Mutations in a minibinder against a cyanobacterial polymer-forming cytoskeletal protein

The target is a polymer-forming cytoskeletal protein from Cyanophyceae.

Target sequence: MFRRRQGEPNRFTYVGSGSHFQGDLKVDGSLRLDGAVFGEVMINGDVEIAADGAIEGPELSGHNIIIHGTVKARVVATGKLSLSRTARVEGDITATALDMEAGAFYVGHITTAQPQALPGTQPSLSLAGTQRVPPNGLGSKGSSF

Starting binder sequence: PPPPIEIIRFKFDGVDVEIELADPNEPYGIRAERDDDGNRVVEVFDPKTGKPYENVTVTFRPQ

In silico complex, binder last:
């Protein structure tokens, strides 16, 4: 297909409040979503979903994604995914990094690109408010196979 | 193969949180909250029942 031309602006797509879009949305650029989208959303750029914004579909993908509203979809962020205090997300998340603010609500399954096991085996059960600074210890016990 | 322990890492208002799940094949809910004293609270719950999962370890790592 046509070679990408120099001088094409970084595209900005705005889906305004009160909009209801059904279908797949693909954008080279950034997306601001204040309305509702029912379908796949594939953004080659940054995404911000307003508190009244909503996505329901098979997948939302982007680089850095900030969610203040409702997403019922698999979320794939090649960069950072941020869930603010009003965020309500249902679906599987794959992200390089995940930030959550107090008030954020999530249901599903999370996979981060940089999983890191705790050093050693220091299990502790904590359901609320407990903070521990784990030591940097030699906890590698086990067979190599 | 031995059952995997799922480790979930995220930042909660700038503080690193690690969640260890003994059963990674089930969907789970995560609610980030602050209590009346302002302490960070992370609740990991079963979305079908709304009850907290019992076999979960939550660790906060100050930075």
């Amino acid at each position: 297909m046509f070679r990408r031309r120099q001088g094409e602006p970084n595209r900005f797509t705005y889906v305004g409040s009160g909009s209801h879009f059904q279908g797949d949305l693909k954008v080279d650029g950034s997306l601001r979503l204040d309305g509702a989208v029912f379908g796949e959303v594939m953004i080659n750029g940054d995404v911000e979903i307003a508190a009244d914004g909503a996505i329901e579909g098979p997948e939302l993908s982007g680089h850095n994604i900030i969610i203040h509203g409702t997403v019922k979809a698999r979320v794939v962020a090649t960069g950072k995914l941020s869930l603010s205090r009003t965020a309500r997300v249902e679906g599987d998340i794959t992200a390089t990094a995940l930030d959550m603010e107090a008030g954020a609500f999530y249901v599903g399954h999370i996979t981060t690109a940089q999983p890191q096991a705790l050093p050693g085996t220091q299990p502790s059960l904590s359901l609320a408010g407990t903070q521990r600074v784990p030591p940097n210890g030699l906890g590698s016990k086990g067979s190599s196979f | 193969p031995p059952p995997p322990i799922e480790i979930i890492r995220f930042k909660f208002d700038g503080v690193d949180v690690e969640i260890e799940l003994a059963d990674p094949n089930e969907p789970y809910g995560i609610r980030a909250e602050r209590d009346d004293d302002g302490n960070r609270v992370v609740e990991v719950f079963d979305p079908k029942t709304g009850k907290p999962y019992e076999n979960v370890t939550v660790t906060f790592r100050p930075q």

All structures and binding outcomes described here come from prediction rather than experiment.

The first trial, V42A/F60K, changes binder Val42, which has no stable target contact, and Phe60, which packs against target Gln131. When these mutations are introduced into the starting baseline, predicted binding is weakened. Neither new residue engages the target, the pose shifts, and binder Arg31 leaves target Phe105. The lost packing may contribute, but the mutations' effects cannot be separated.

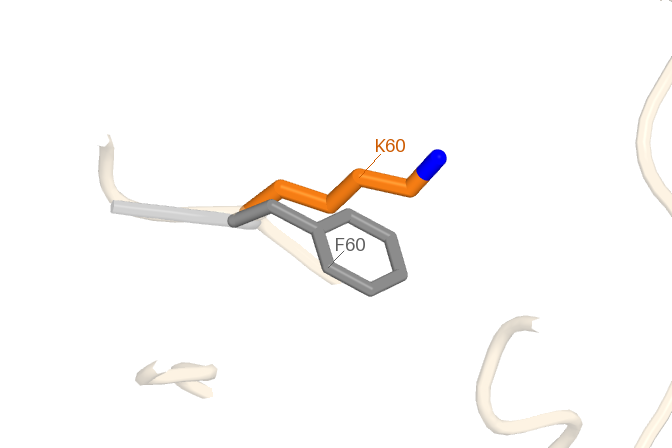
F60K with the old binder overlaid on the new pose, the old side chain gray and the new orange; target residues, blue in these close-ups, are too distant to appear. Each close-up shows one of several predicted models, with close polar atoms joined by dashes; the text goes by what most predictions agree on, which may be fewer bonds.

P62Q replaces a binder loop proline that makes no lasting contact. The variant is predicted to bind about as tightly as the baseline and is not retained. The pose moves, but Gln62 also stays free of the target.

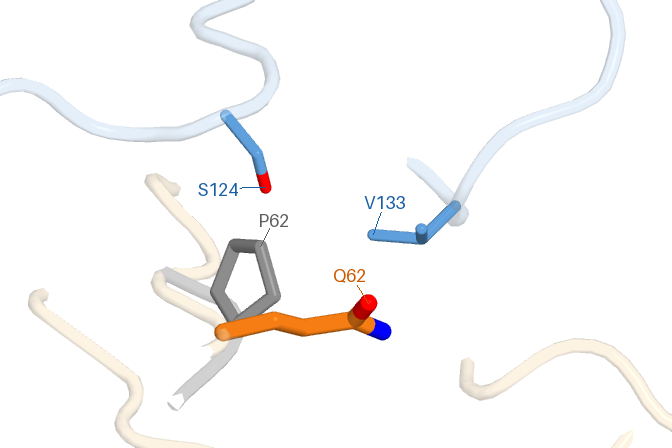
P62Q with target Ser124 and Val133, the old binder overlaid on the new pose.

D13N/A32W alters binder Asp13, backbone-bonded to target Met100, and Ala32, which packs on Met100 and forms backbone hydrogen bonds with target Gly103 and Ala104. The pair sharply reduces predicted affinity. No reliable complex emerges. Tryptophan may be too bulky beside this target loop, although it is not tested alone.

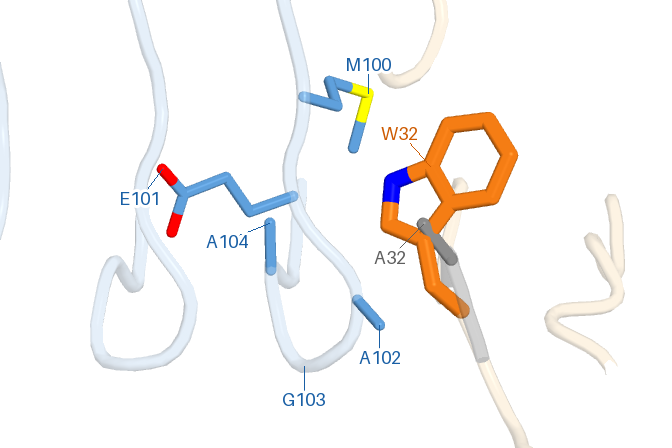
A32W overlaid on the earlier pose, with target Met100 through Ala104.

K11N/R31S changes binder Lys11, whose backbone pairs with target Leu98 and Met100, and Arg31, which lies against target Phe105. The combination hurts predicted binding. In a shifted pose, Asn11 keeps the pairing and adds packing on target Asp99, while Ser31 only grazes target Ala104. Serine is probably too short to cover the Phe105 ring.

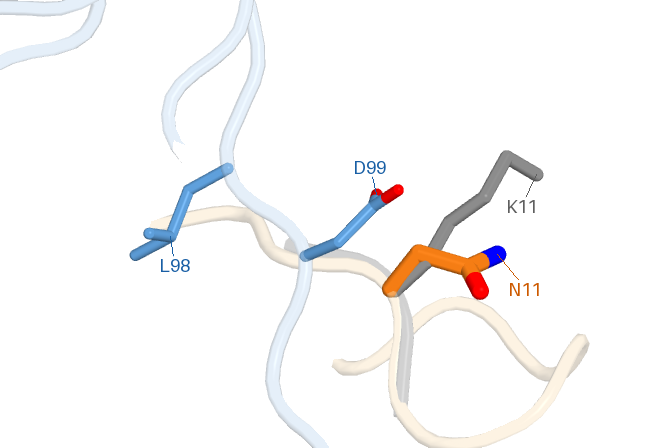
K11N with target Leu98 and Asp99, the old binder overlaid on the new pose.

A32P acts alone on the binder alanine that meets target Met100, Gly103 and Ala104. With this mutation, predicted binding is improved, and the variant becomes the baseline. The pose shifts, and Pro32 packs on target Met100, Glu101 and Ala104 while keeping the Gly103 backbone bond. Proline has no amide hydrogen, consistent with loss of the Ala104 bond, and binder Asp13 also loses its bond to Met100. The fit of the compact, rigid ring apparently outweighs these costs.

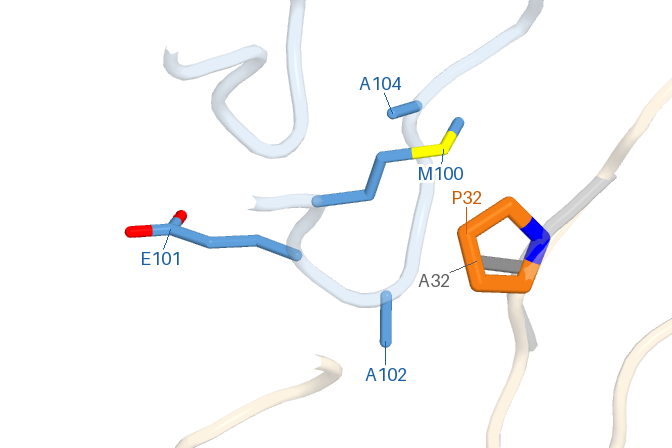
A32P with target Met100, Glu101, Ala102 and Ala104.

G29E adds a side chain where binder Gly29 lightly touches target Tyr106 and Val107. The modelled complex binds less tightly than the baseline. Glu29 packs on target Phe105 and Val107, and binder Phe45 loses both. A charged group seems to displace an aromatic ring better suited to this hydrophobic patch.

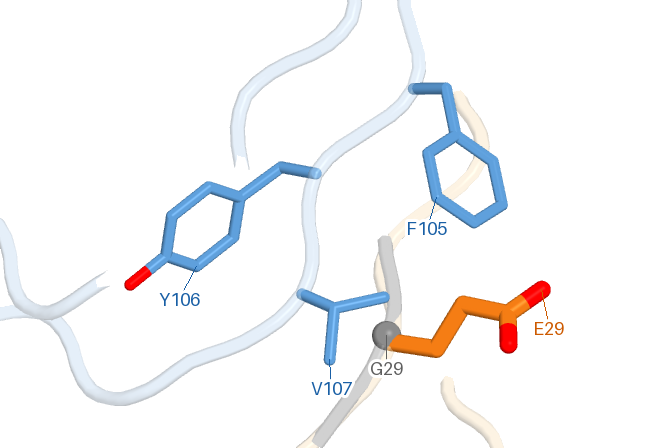
G29E with target Phe105, Tyr106 and Val107.

K11W/R34T replaces binder Lys11, backbone-paired with target Leu98 and Met100, and Arg34, which brushes target Ala102. The change reduces predicted affinity. The pose shifts, Trp11 retains the pairing and packs on target Asp99, and Thr34 remains marginal. The contacts do not explain the decline, although both mutations remove a positive charge.

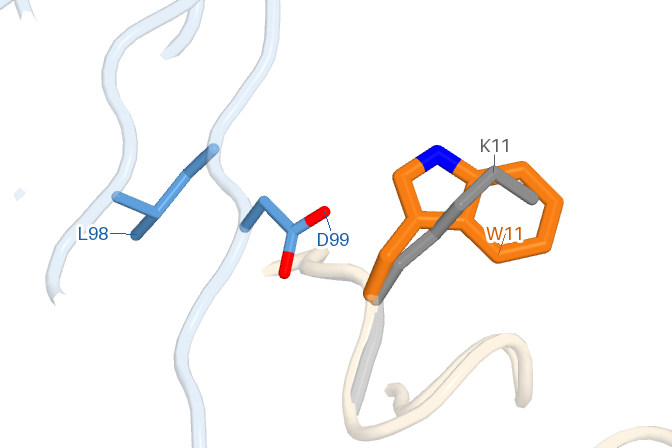
K11W with target Leu98 and Asp99, the old binder overlaid on the new pose.

K11R/P24S changes the same backbone-paired lysine and binder Pro24, which has no persistent contact in this baseline. The pair helps predicted binding and is carried forward. Arg11 keeps the backbone bonds and packs on target Asp99, and Ser24 lightly touches target His109. Asparagine and tryptophan also reach Asp99, so any benefit from arginine more plausibly reflects its positive charge near that acid. Ser24 may contribute as well.

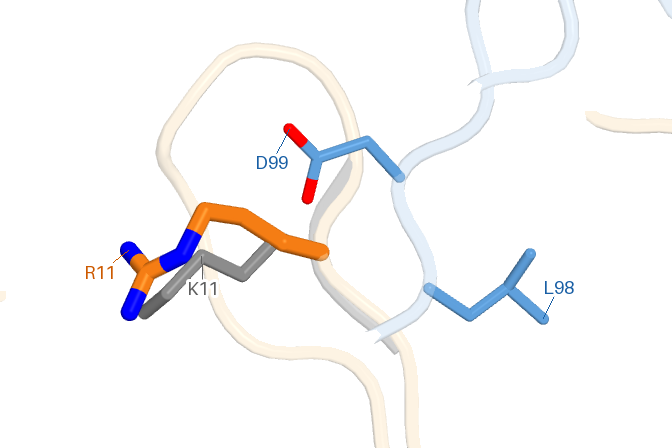
K11R with target Leu98 and Asp99, the old binder overlaid on the new pose.

D13E/N25D alters binder Asp13, now only skimming target Met100 and Glu101, and Asn25, which grazes target His109. The variant is predicted to bind more tightly and becomes the baseline. Glu13 restores the backbone bond to Met100, packs on Glu101 and hydrogen-bonds to the backbone of target Ala102, while Asp25 stays peripheral. Glutamate's extra reach is the likely explanation, though it is not isolated.

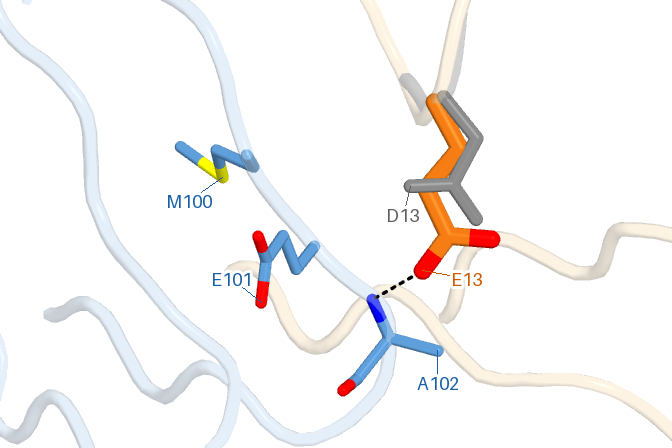
D13E with target Met100, Glu101 and Ala102, the old binder overlaid on the new pose.

R31F/F60I replaces binder Arg31, which rests on target Phe105, and Phe60, by now out of regular contact. Predicted affinity falls steeply. The binder has no dependable placement, and suspicion falls mainly on position 31, the one at the interface.

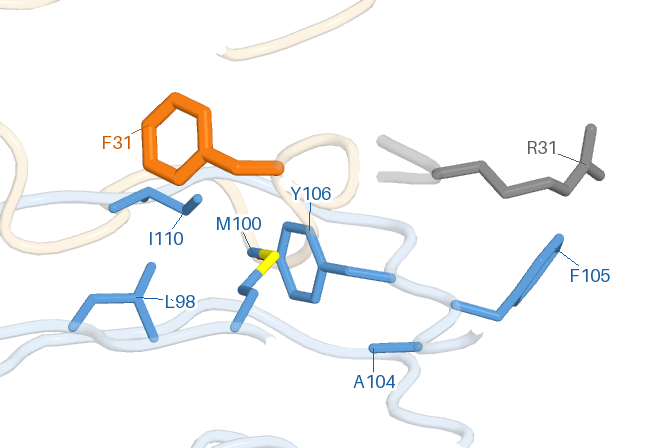
R31F overlaid on the earlier pose, with target Leu98, Met100, Ala104, Phe105, Tyr106 and Ile110.

I8V shortens binder Ile8, which packs against target Ile110. It neither helps nor hurts predicted binding appreciably and is not kept. Val8 holds the contact in a shifted pose, suggesting that either branched hydrophobic residue suffices.

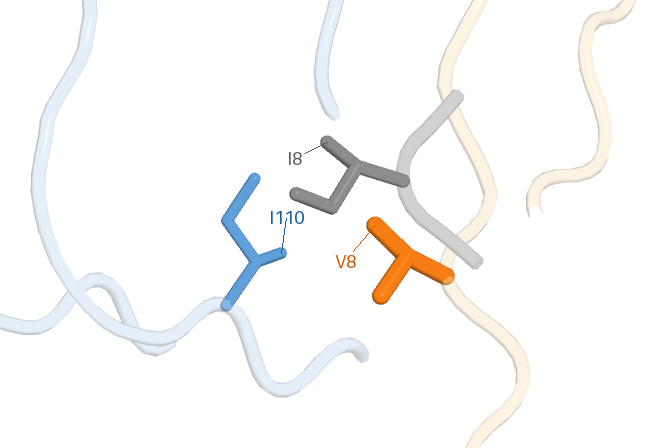
I8V with target Ile110.

V15A/R31F changes binder Val15, which lacks a stable target contact, and Arg31, the partner of target Phe105. With these mutations, predicted binding is greatly weakened. The complex cannot be placed with confidence. Phenylalanine at 31 is again suspect, although trimming Val15 could also loosen the binder's fold.

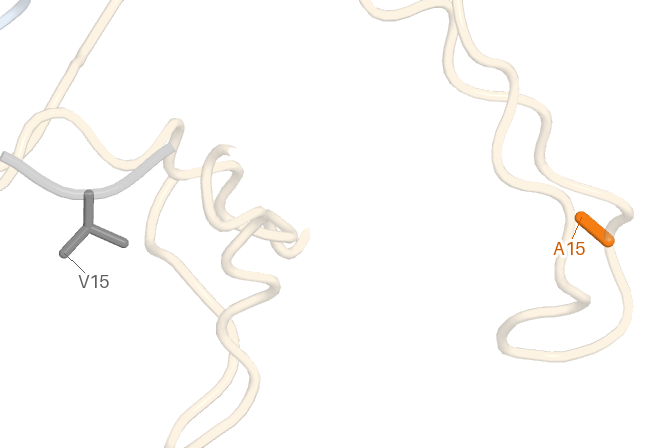
V15A overlaid on the earlier pose, with no target residue near enough to draw.

F12A removes the binder ring that packs on target Glu101 and Ala102. The variant is expected to bind less tightly than the baseline. The pose shifts, and Ala12 makes only a glancing contact with target Met100. Binder Glu13 gains packing on Ala102, but this apparently does not replace the broad nonpolar surface.

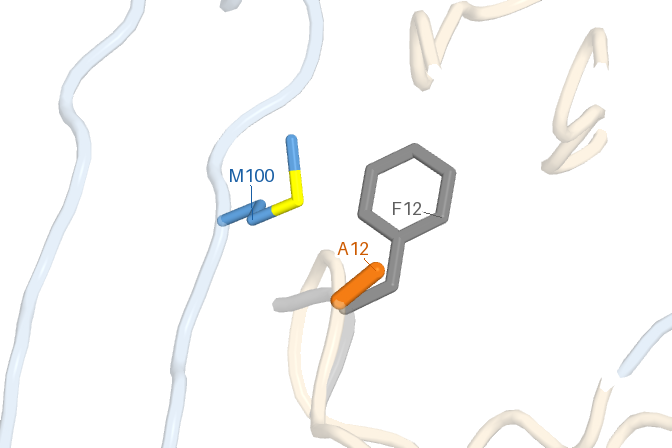
F12A with target Met100, the old binder overlaid on the new pose.

R31F/D36K mutates binder Arg31, on target Phe105, and Asp36, a loop residue with no steady contact. The change strongly reduces predicted affinity. Again no credible pose results. The same outcome with three different partners implicates R31F, perhaps because a rigid ring cannot lie along Phe105 as flexible arginine does.

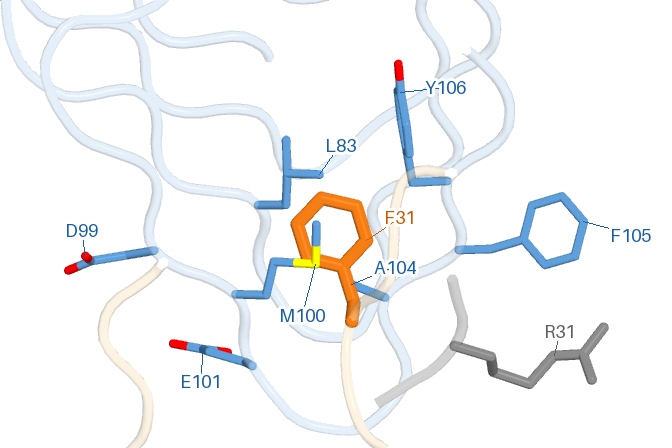
R31F overlaid on the earlier pose, with target Leu83, Asp99, Met100, Glu101, Ala104, Phe105 and Tyr106.

E33D/P47L changes binder Glu33, at the fringe of target Ala102, and Pro47, which packs on target Val107. The pair badly hurts predicted binding. Asp33 brushes target Ala102 and Gly103, and Leu47 still meets Val107, so the contacts leave the large loss unexplained.

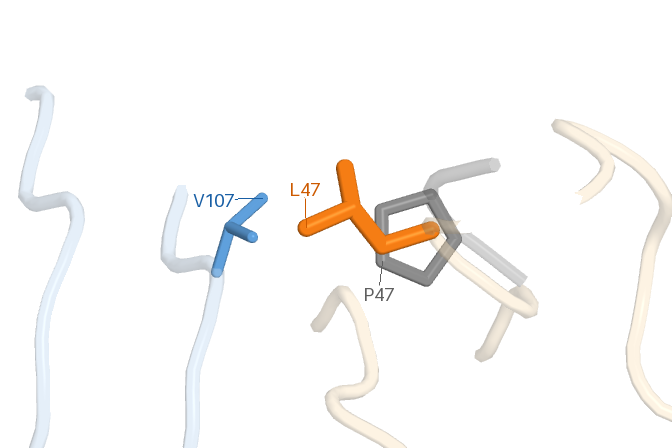
P47L with target Val107, the old binder overlaid on the new pose.

F10S/Y28W replaces binder Phe10, packed on target Leu98 and Met100, and Tyr28. The tyrosine pairs with the backbone of target Gly108, packs on target His109 and Ile110, and hydrogen-bonds to the Ile110 backbone. Predicted binding is greatly weakened, and no trustworthy complex is obtained. Serine gives up hydrophobic bulk, while tryptophan is larger than tyrosine and lacks its hydroxyl. Either change could be responsible.

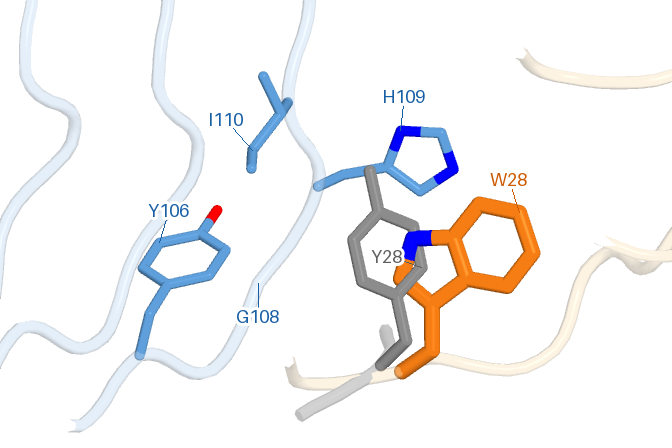
Y28W overlaid on the earlier pose, with target Tyr106, Gly108, His109 and Ile110.

I8V/E20R changes binder Ile8, against target Ile110, and Glu20, which makes no lasting contact. The modelled complex binds about as tightly as the baseline, which stays in place. The pose shifts, Val8 again meets Ile110, and Arg20 remains unengaged, so the charge reversal appears tolerated.

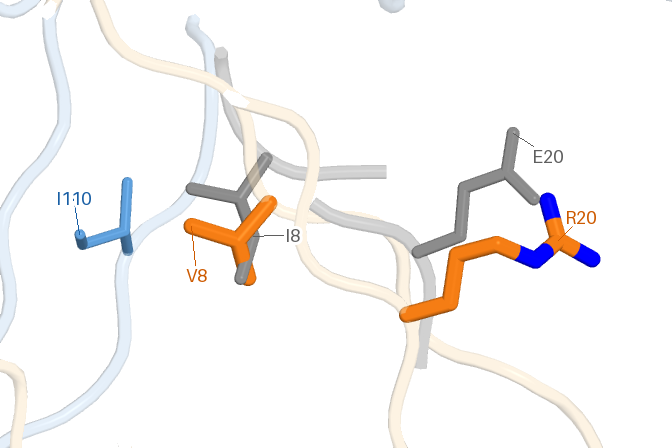
I8V/E20R with target Ile110.

F12H substitutes another ring for binder Phe12, which covers target Glu101 and Ala102. This sharply reduces predicted affinity. In a shifted pose, His12 packs only on Ala102. Histidine fares worse than alanine, suggesting that polarity here costs more than lost size alone.

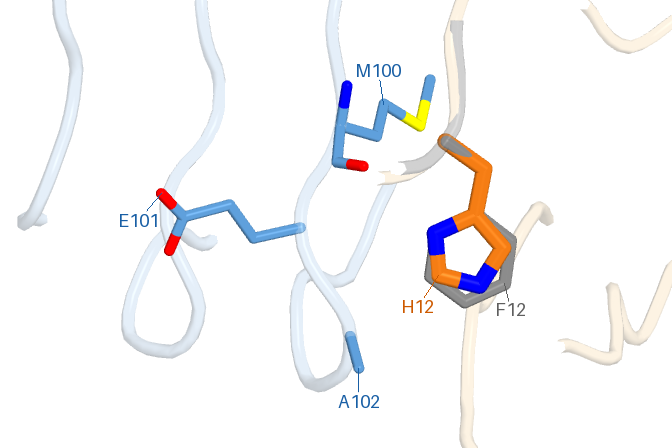
F12H with target Met100, Glu101 and Ala102.

The best design carries K11R/D13E/P24S/N25D/A32P. It has a confidently modelled interface and is predicted to bind far better than the starting binder.

Final binder sequence: PPPPIEIIRFRFEGVDVEIELADSDEPYGIRPERDDDGNRVVEVFDPKTGKPYENVTVTFRPQ

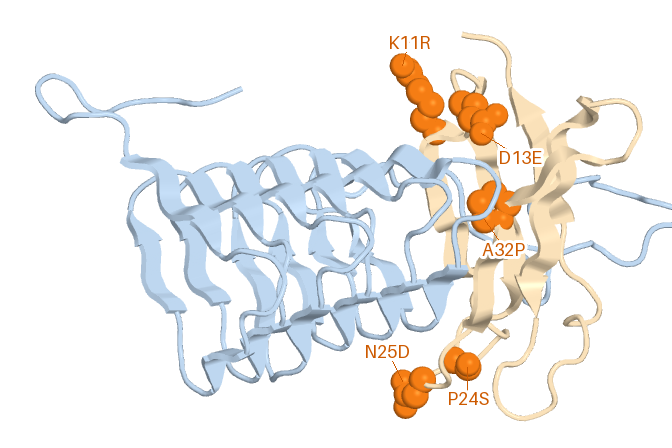
The final complex, with the target pale blue, the binder pale orange and side chains that differ from the start as orange spheres.

The predictions favor a binder that pairs its backbone with target Leu98 to Ile110: through binder positions 11 and 13 at Leu98 and Met100, and through 28, 30 and 32 at Gly108, Tyr106 and Gly103. Nonpolar packing accompanies this pairing. Binder Phe10 covers target Leu98 and Met100, Ile30 meets Met100 and Tyr106, and Phe45 and Pro47 share Val107. Binder Tyr28 and either isoleucine or valine at 8 cover target Ile110, while binder Glu6 and the Ser24 backbone hydrogen-bond to target His109.

Single mutations support compact proline at binder position 32, phenylalanine at 12 and glycine at 29, which leaves room for Phe45. Paired mutations suggest long, basic arginine at 11 beside target Asp99, arginine at 31 along target Phe105, and glutamate at 13 reaching target Ala102. The predictions disfavor a small or polar residue at 12, glutamate at 29 and phenylalanine at 31. With less certainty, they also argue against serine at 31, tryptophan at 32, and the combinations F10S/Y28W and E33D/P47L.